Designing a minibinder against a ribonuclease P protein

An arginine on a loop of the target stands beside a patch of hydrophobic strand residues, with several lysines nearby. The target is the protein component of ribonuclease P from Alphaproteobacteria, and the binder is a helical miniprotein of 88 residues. All structures and outcomes here come from computation, and none has been measured.

Target sequence: MSRMEVLKKRNEFKLASGGKKFVTPSFIFLEHNLEDKMHSSPKIGYTASKKIGTSVLRNKAKRRMRSVVSDVFINYAKQDTNYVMIARKAILDYPYESLKSDLESLCKKI

Starting binder: MSEEVLKRAEEFIKEVKKNPKFKKHDRYVEDAAEDLLDDYLKYGKLEEVEVFKLLDSLAKKLSKAKTDEEIDQVFADFFYEQEKDDIQ

In silico complex, binder last:
């Protein structure tokens, strides 16, 4: 299974705040369409607030997000678009099948 | 612990939930109030007056929203604003 390219630059995360925002019970999802149509691969950044807890818990949240992106979102990601997925507190104990279903529903709106 | 803050949050939840316009968003109403209470009680990020202002602002935005999509957007903006300074 292919994997998406990962956003690494802080400025790219900040610029995504100007894009479209979606919320689910377990995550916030940002979509930022790039103005320059360079035919670039889609990129996604993963983040979790300090409210999630320690670095162990934040890494768990990011692993769950990467998994559901690989299972679901990779087939919907558009070129010339940056995405940011932000963990909410509930993601740590949210059923994985519900996480998948929420992301699938969101993909139909993008 | 301020009893006034807790009562205001409970009033917010009750007022929004009694309007059938928001019946699909019960979890988000509760989450919003809980997030602000946590910032006040647990994290010390907000003072009492700031909790009141944020709840009032959210209630006003919800009252103006006409569709489920607009209500979704009000909550998405709210939750993003609460998290953006903590994101790394």
């Amino acid at each position: 299974m292919s994997r998406m390219e990962v956003l690494k630059k802080r400025n790219e995360f900040k610029l995504a705040s100007g894009g479209k925002k979606f919320v689910t019970p377990s995550f916030i999802f940002l979509e930022h369409n790039l103005e320059d149509k360079m035919h670039s691969s889609p990129k996604i950044g993963y983040t979790a607030s300090k409210k999630i807890g320690t670095s162990v818990l934040r890494n768990k949240a990011k692993r769950r997000m990467r998994s559901v992106v690989s299972d679901v979102f990779i087939n919907y990601a558009k070129q010339d678009t940056n995405y940011v997925m932000i963990a909410r507190k509930a993601i740590l104990d949210y059923p994985y099948e519900s996480l998948k279903s929420d992301l699938e529903s969101l993909c139909k709106k993008i | 612990m301020s009893e006034e803050v807790l009562k205001r949050a409970e009033e917010f939840i009750k007022e929004v939930k009694k309007n059938p316009k928001f019946k699909k968003h019960d979890r988000y109403v509760e989450d919003a109030a809980e997030d602000l209470l946590d910032d006040y009680l647990k994290y010390g990020k907000l003072e009492e007056v700031e909790v009141f202002k944020l709840l009032d602002s959210l209630a006003k935005k919800l009252s103006k929203a006409k569709t489920d999509e607009e209500i979704d957007q009000v909550f998405a903006d709210f939750f993003y604003e609460q998290e953006k300074d903590d994101i790394q």

The binder meets this site with its second and fourth helices and a short tail. Each variant is made from the running best, initially the starting design, and compared with it. Swaps are always in the binder.

What does Asp35→Glu do in the second helix?

Prediction: The modelled interaction gets stronger. Asp35 only grazes the target's Lys89, whereas Glu35 forms a salt bridge with the target's Arg88. The extra methylene probably brings the same negative charge within reach of the arginine. This variant becomes the running best.

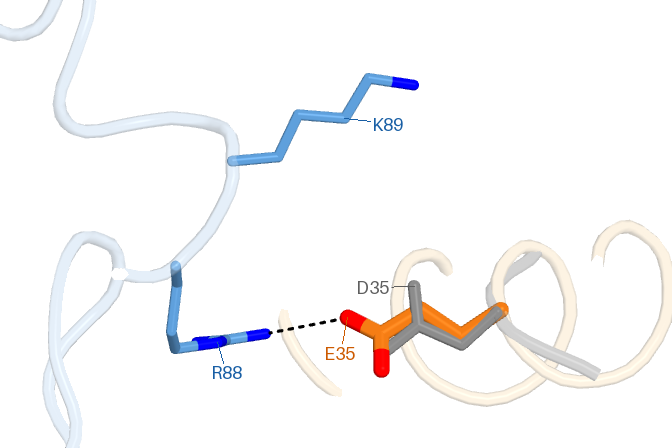
Asp35→Glu beside the target's Arg88 and Lys89, with the old side chain gray, the new one orange and target residues blue. Here and below, any dashes link polar atoms that lie close in one sampled model; a bond that most other predictions lack is treated as absent in the text.

How do Tyr28→His, Glu35→Trp, Gln73→Tyr and Gln88→Ile fare together?

Prediction: The variant scores far below the running best and has no reliable placement on the target. Before the swaps, Tyr28 lies against the target's Val23, Thr24 and Pro25, and the tail's Gln88 against its Arg10 and Phe13. Tryptophan cannot keep Glu35's salt bridge, but its share of the loss is unknown.

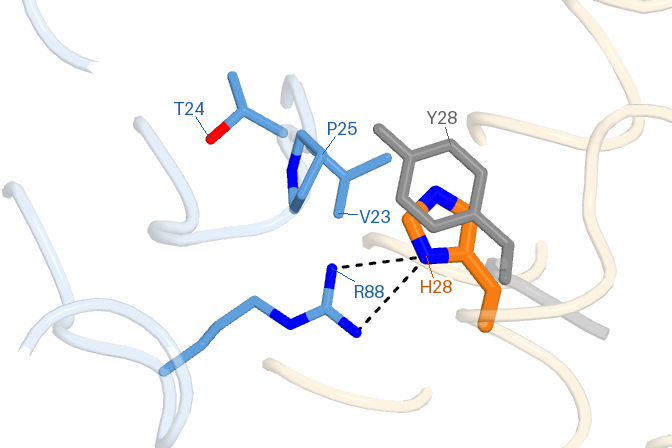
Tyr28→His with the target's Val23, Thr24, Pro25 and Arg88.

What comes of Glu3→Lys, Glu48→Lys, Tyr80→Phe and Glu83→Met?

Prediction: This variant outperforms the running best in silico. Binder positions 3 and 48 make no lasting target contact before or after. Phe80 keeps the tyrosine's contacts with the target's Ser17, Lys21, Leu30 and Ile86. Met83 gives up the glutamate's hydrogen bond to the target's Ser49, but still touches Ser49 and Ile28 and now reaches Ile86 and Arg88.

Elsewhere, the binder's Asp86 gains a backbone-to-backbone hydrogen bond with the target's Lys50, while Phe79 loses touch with the target's Ile28. Less polar side chains plausibly suit this hydrophobic patch, though no swap is tested alone. All four carry forward in the new running best.

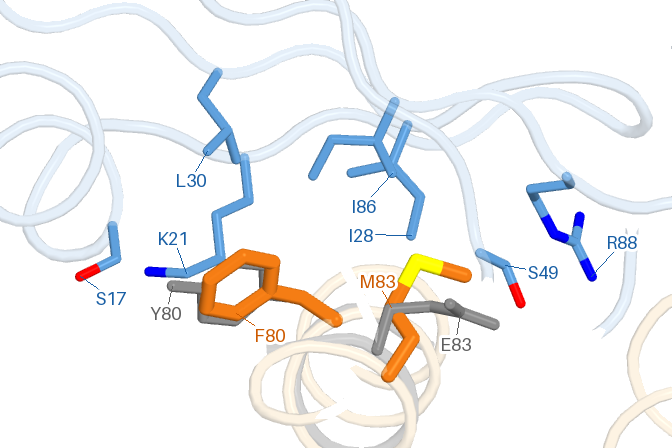
Tyr80→Phe and Glu83→Met among the target's Ser17, Lys21, Ile28, Leu30, Ser49, Ile86 and Arg88.

What follows from Arg27→Val, Phe75→Gly, Met83→Trp and Asp86→Tyr?

Prediction: A large predicted loss follows, leaving the binding position uncertain. Arg27 had rested on the target's Pro25, which a short valine may not reach. Tryptophan could crowd the space that flexible Met83 fills, and glycine could loosen the fourth helix.

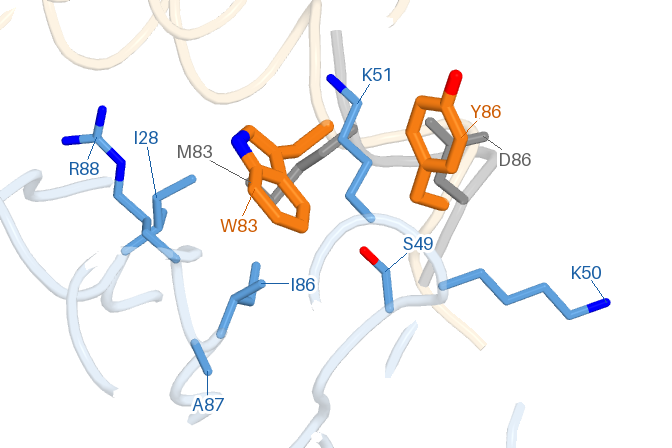
Met83→Trp and Asp86→Tyr near the target's Ile28, Ser49, Lys50, Ile86 and Arg88.

What is the effect of Gln73→Arg alone?

Prediction: Predicted binding is much weaker, with no dependable model of the complex. Gln73 hydrogen-bonds to the backbone of the target's Lys21. Arginine can donate hydrogen bonds too, but its length and positive charge probably fit poorly beside that lysine. Here a single swap accounts for the whole loss.

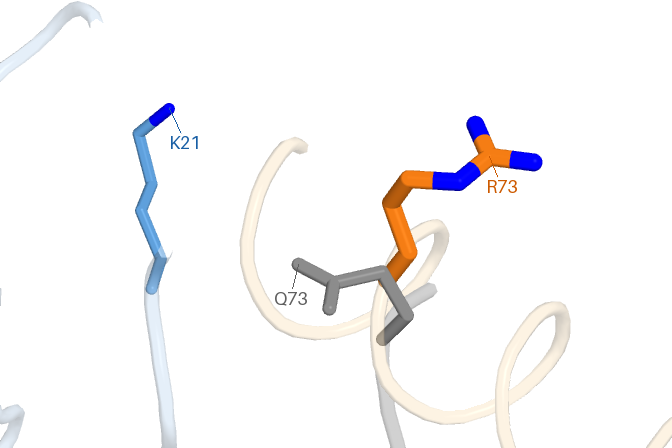
Gln73→Arg beside the target's Lys21.

How does the binder respond to Tyr28→Arg, Ala32→Glu, Met83→Tyr and Ile87→Pro?

Prediction: It underperforms badly in silico and finds no settled position. Ala32 had no steady target contact, but the other original residues all supply packing, with Ile87 lying along the target's Thr47, Ala48, Ser49 and Ile86. Proline may bend the tail away, while arginine replaces an aromatic surface with a positive charge.

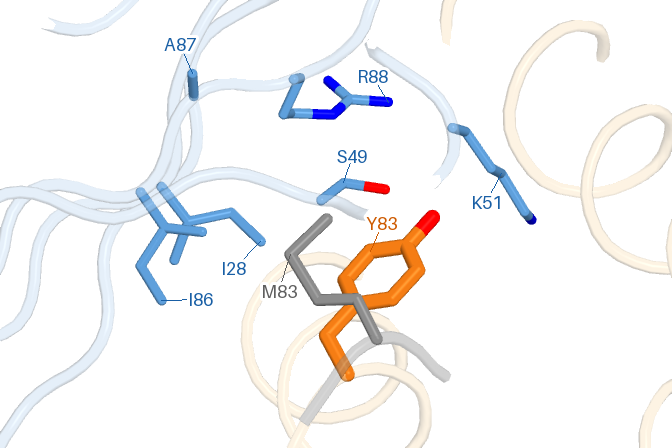
Met83→Tyr, overlaid on the earlier design's pose, near the target's Ile28, Ser49, Ile86 and Arg88.

What about Ala9→Ile, Leu41→Lys, Tyr43→Glu and Phe75→Leu?

Prediction: The modelled interaction gets far weaker, and its geometry is unclear. Of the original residues, only Tyr43 has a firm target contact, against Lys51, while Phe75 just brushes the target's Val23. The contacts explain little of so large a drop, and the swaps may instead disturb the binder's own fold.

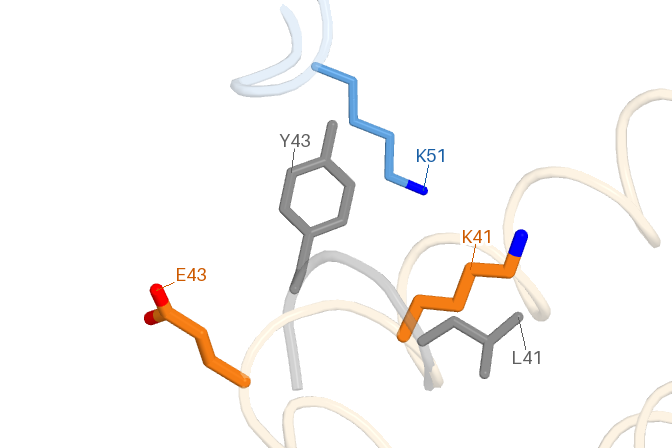
Tyr43→Glu and Leu41→Lys, overlaid on the earlier design's pose, with the target's Lys51.

Where do Arg27→Lys, Tyr28→Arg, Tyr43→Glu and Met83→Tyr lead?

Prediction: They bring a large predicted loss, although the complex can still be modelled. Lys27 loses the target's Pro25, and Arg28 keeps only a glancing touch on its Val23. Glu43 makes no steady contact with the target's Lys51, despite their opposite charges. Tyr83 retains the target's Ile28, Ile86 and Arg88, trades Ser49 for Lys51, and hydrogen-bonds to the backbone of Lys89.

The binder's Glu35, Gln82 and Ile87 pick up contacts, but Gln73 and Asp86 lose their hydrogen bonds to the target backbone. The new contacts apparently cannot make up for those bonds and the lost second-helix packing.

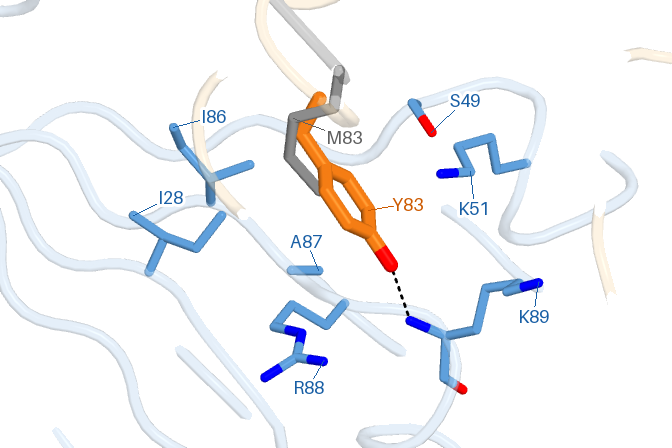
Met83→Tyr among the target's Ile28, Lys51, Ile86, Arg88 and Lys89.

How do Asp31→Leu, Asp72→Gly, Gln73→Tyr and Ala76→Phe compare with the running best?

Prediction: The variant scores far below it, without a trustworthy placement. The swaps remove the acids that pair with the target's Arg88 and Lys109, along with the hydrogen-bonding glutamine. Ala76 sits close against the target's Lys21, Phe22 and Val23, where a phenyl ring may have no room.

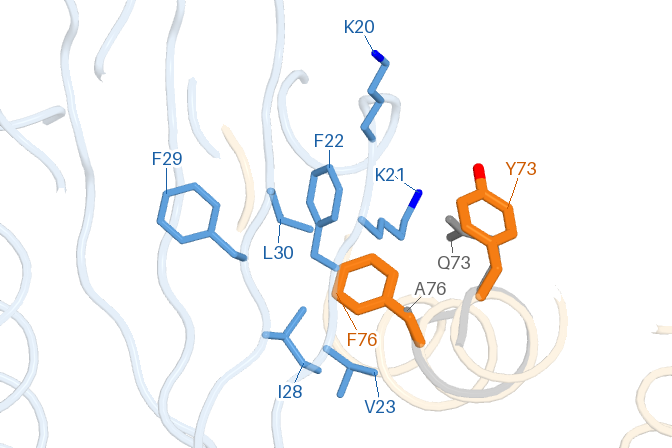
Ala76→Phe and Gln73→Tyr, overlaid on the earlier design's pose, beside the target's Lys21, Phe22 and Val23.

What does Asp39→Phe do by itself?

Prediction: Predicted binding is weaker. Asp39 forms a salt bridge with the target's Lys51, whereas Phe39 merely leans on that lysine. The binder's Met83 also loses contact with the target's Ile28. At position 39, charge pairing seems worth more than nonpolar contact.

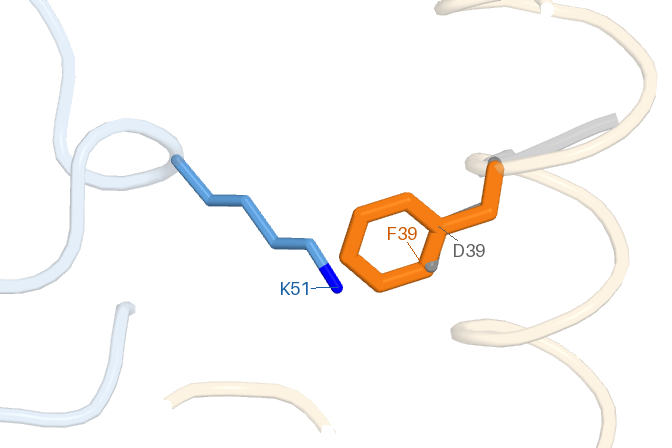
Asp39→Phe beside the target's Lys51.

What happens with Arg27→Phe, Asp31→Glu, Asp39→Lys and Asp86→Leu?

Prediction: The modelled interaction gets much weaker, and no convincing arrangement emerges. Lys39 replaces the acidic partner of the target's Lys51 with a like charge, a plausible source of repulsion. Glu31 keeps the charge that paired with the target's Arg88, and Asp86 bonded through its backbone, so those swaps are harder to judge.

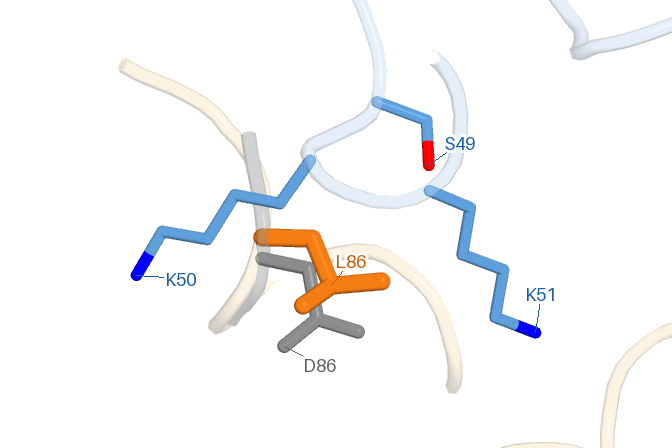
Asp86→Leu near the target's Ser49, Lys50 and Lys51.

What is the result of Arg27→Met, Glu35→Asp, Ala76→Asp and Asp86→Arg?

Prediction: The set underperforms by a wide margin in silico, with its placement unresolved. Returning to Asp35 undoes the earlier gain. In addition, Asp76 may bury a charge against the target's Phe22 and Val23, and Arg86 may be repelled by its Lys50.

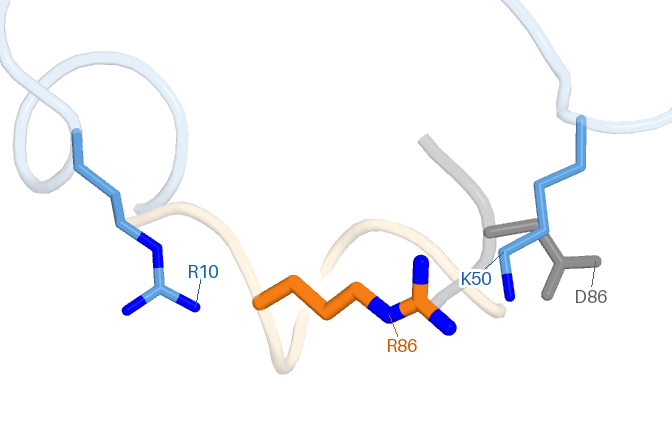
Asp86→Arg, overlaid on the earlier design's pose, with the target's Arg10 and Lys50.

How does Phe80→Leu fare on its own?

Prediction: It scores below the running best. Leu80 still touches the target's Ser17 and Lys21 but no longer reaches Leu30 and Ile86. The binder's Ala76 and Met83 also lose the target's Phe22 and Ile28, respectively, although Asp77 gains a salt bridge with its Lys21. Tyrosine and phenylalanine both span this patch, which suggests that leucine is too small.

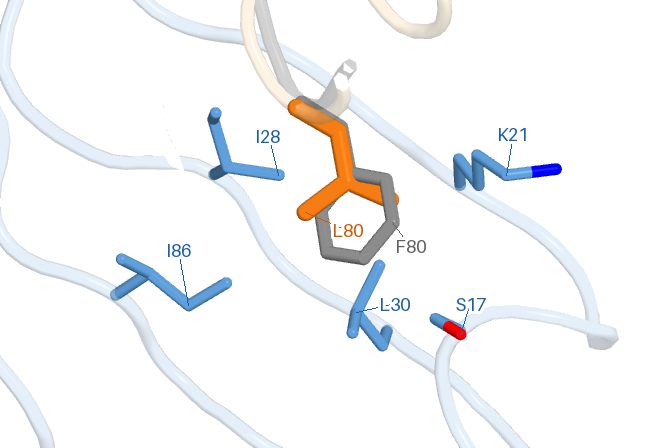
Phe80→Leu among the target's Ser17, Lys21, Ile28, Leu30 and Ile86.

What do Tyr43→Asn, Gln73→Ser, Phe75→Tyr and Gln88→Arg bring?

Prediction: The predicted loss is large, and the binder cannot be placed with confidence. Asn43 lacks the ring that lay against the target's Lys51, and Ser73 may be too short to reach the backbone of its Lys21. Gln88 bonded to the target's Thr47 through its own backbone, so the contacts say little about that swap.

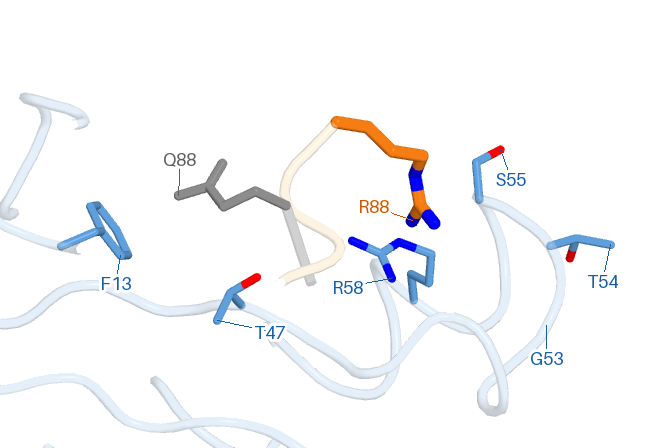
Gln88→Arg, overlaid on the earlier design's pose, near the target's Phe13, Thr47 and Arg58.

How does a variant with Asp31→Trp, Phe75→Lys, Met83→Tyr and Asp86→Trp behave?

Prediction: Its predicted binding is far weaker, with no reliable bound structure. Trp31 cannot keep the salt bridge to the target's Arg88, and the larger residues at binder positions 83 and 86 may crowd the area around its Ser49. Every variant with an aromatic residue at position 83 falls well short, but always in the company of other swaps.

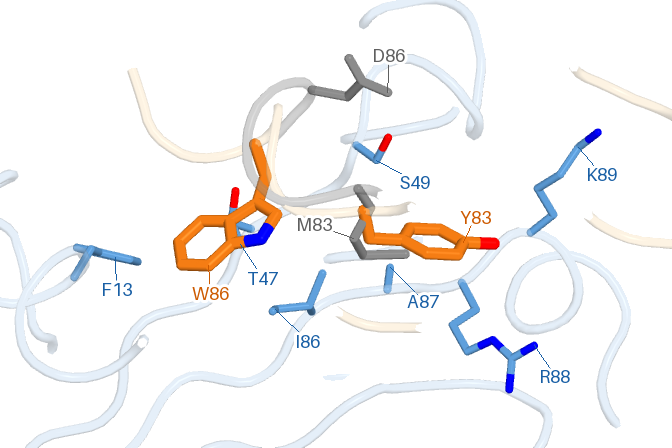
Met83→Tyr and Asp86→Trp near the target's Phe13, Thr47, Ser49, Ile86 and Arg88.

What comes of Tyr28→Arg, Asp31→Phe, Glu35→Ser and Tyr43→Glu?

Prediction: The variant greatly underperforms in silico, and its position on the target is in doubt. The second helix gives up the acids that pair with the target's Arg88 and the tyrosines that lie against its Pro25 and Lys51. Losing charge pairing and packing together is a likely cause.

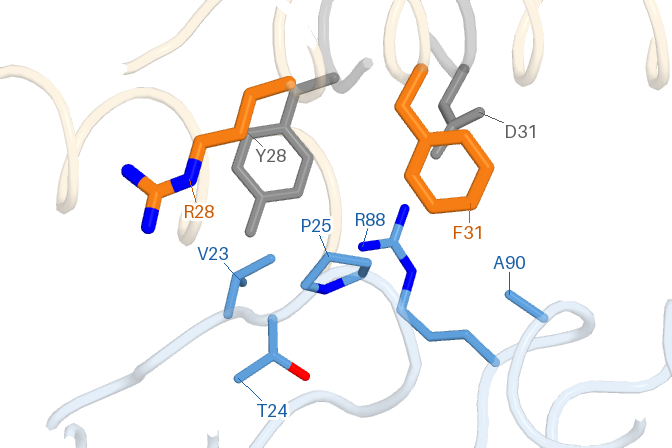
Tyr28→Arg and Asp31→Phe, overlaid on the earlier design's pose, with the target's Val23, Thr24, Pro25 and Arg88.

The best design overall carries Asp35→Glu together with Glu3→Lys, Glu48→Lys, Tyr80→Phe and Glu83→Met. It scores far above the starting design, and its interface is predicted with confidence.

Final binder: MSKEVLKRAEEFIKEVKKNPKFKKHDRYVEDAAEELLDDYLKYGKLEKVEVFKLLDSLAKKLSKAKTDEEIDQVFADFFFEQMKDDIQ

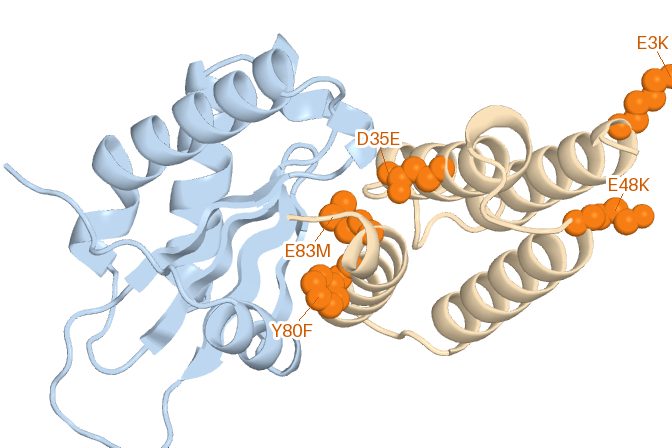
The whole final complex, with the target pale blue, the binder pale orange and side chains that differ from the start as orange spheres.

What, then, does this target want from a binder?

The predictions favor acids facing its basic residues: the binder's Asp31 and Glu35 at the target's Arg88, Asp39 at its Lys51, and Asp72 at its Lys109. On the target's hydrophobic strands they favor an aromatic ring at binder position 80, with flexible Met83 and small Ala76 alongside. Gln73 supplies a neutral hydrogen bond to the target backbone. The binder's Arg27, Tyr28, Phe79, Tyr43 and Ile87 add packing, while Asp86 and Gln88 bond through their backbones.

Single swaps give the firmest guidance: glutamate over aspartate at binder position 35, glutamine over arginine at 73, aspartate over phenylalanine at 39, and phenylalanine over leucine at 80. More tentatively, since the evidence comes from combined swaps, the predictions favor keeping the tyrosines at 28 and 43, avoiding bulk or charge at 76 and aromatic rings at 83, and keeping new positive charges away from the target's lysines and arginines.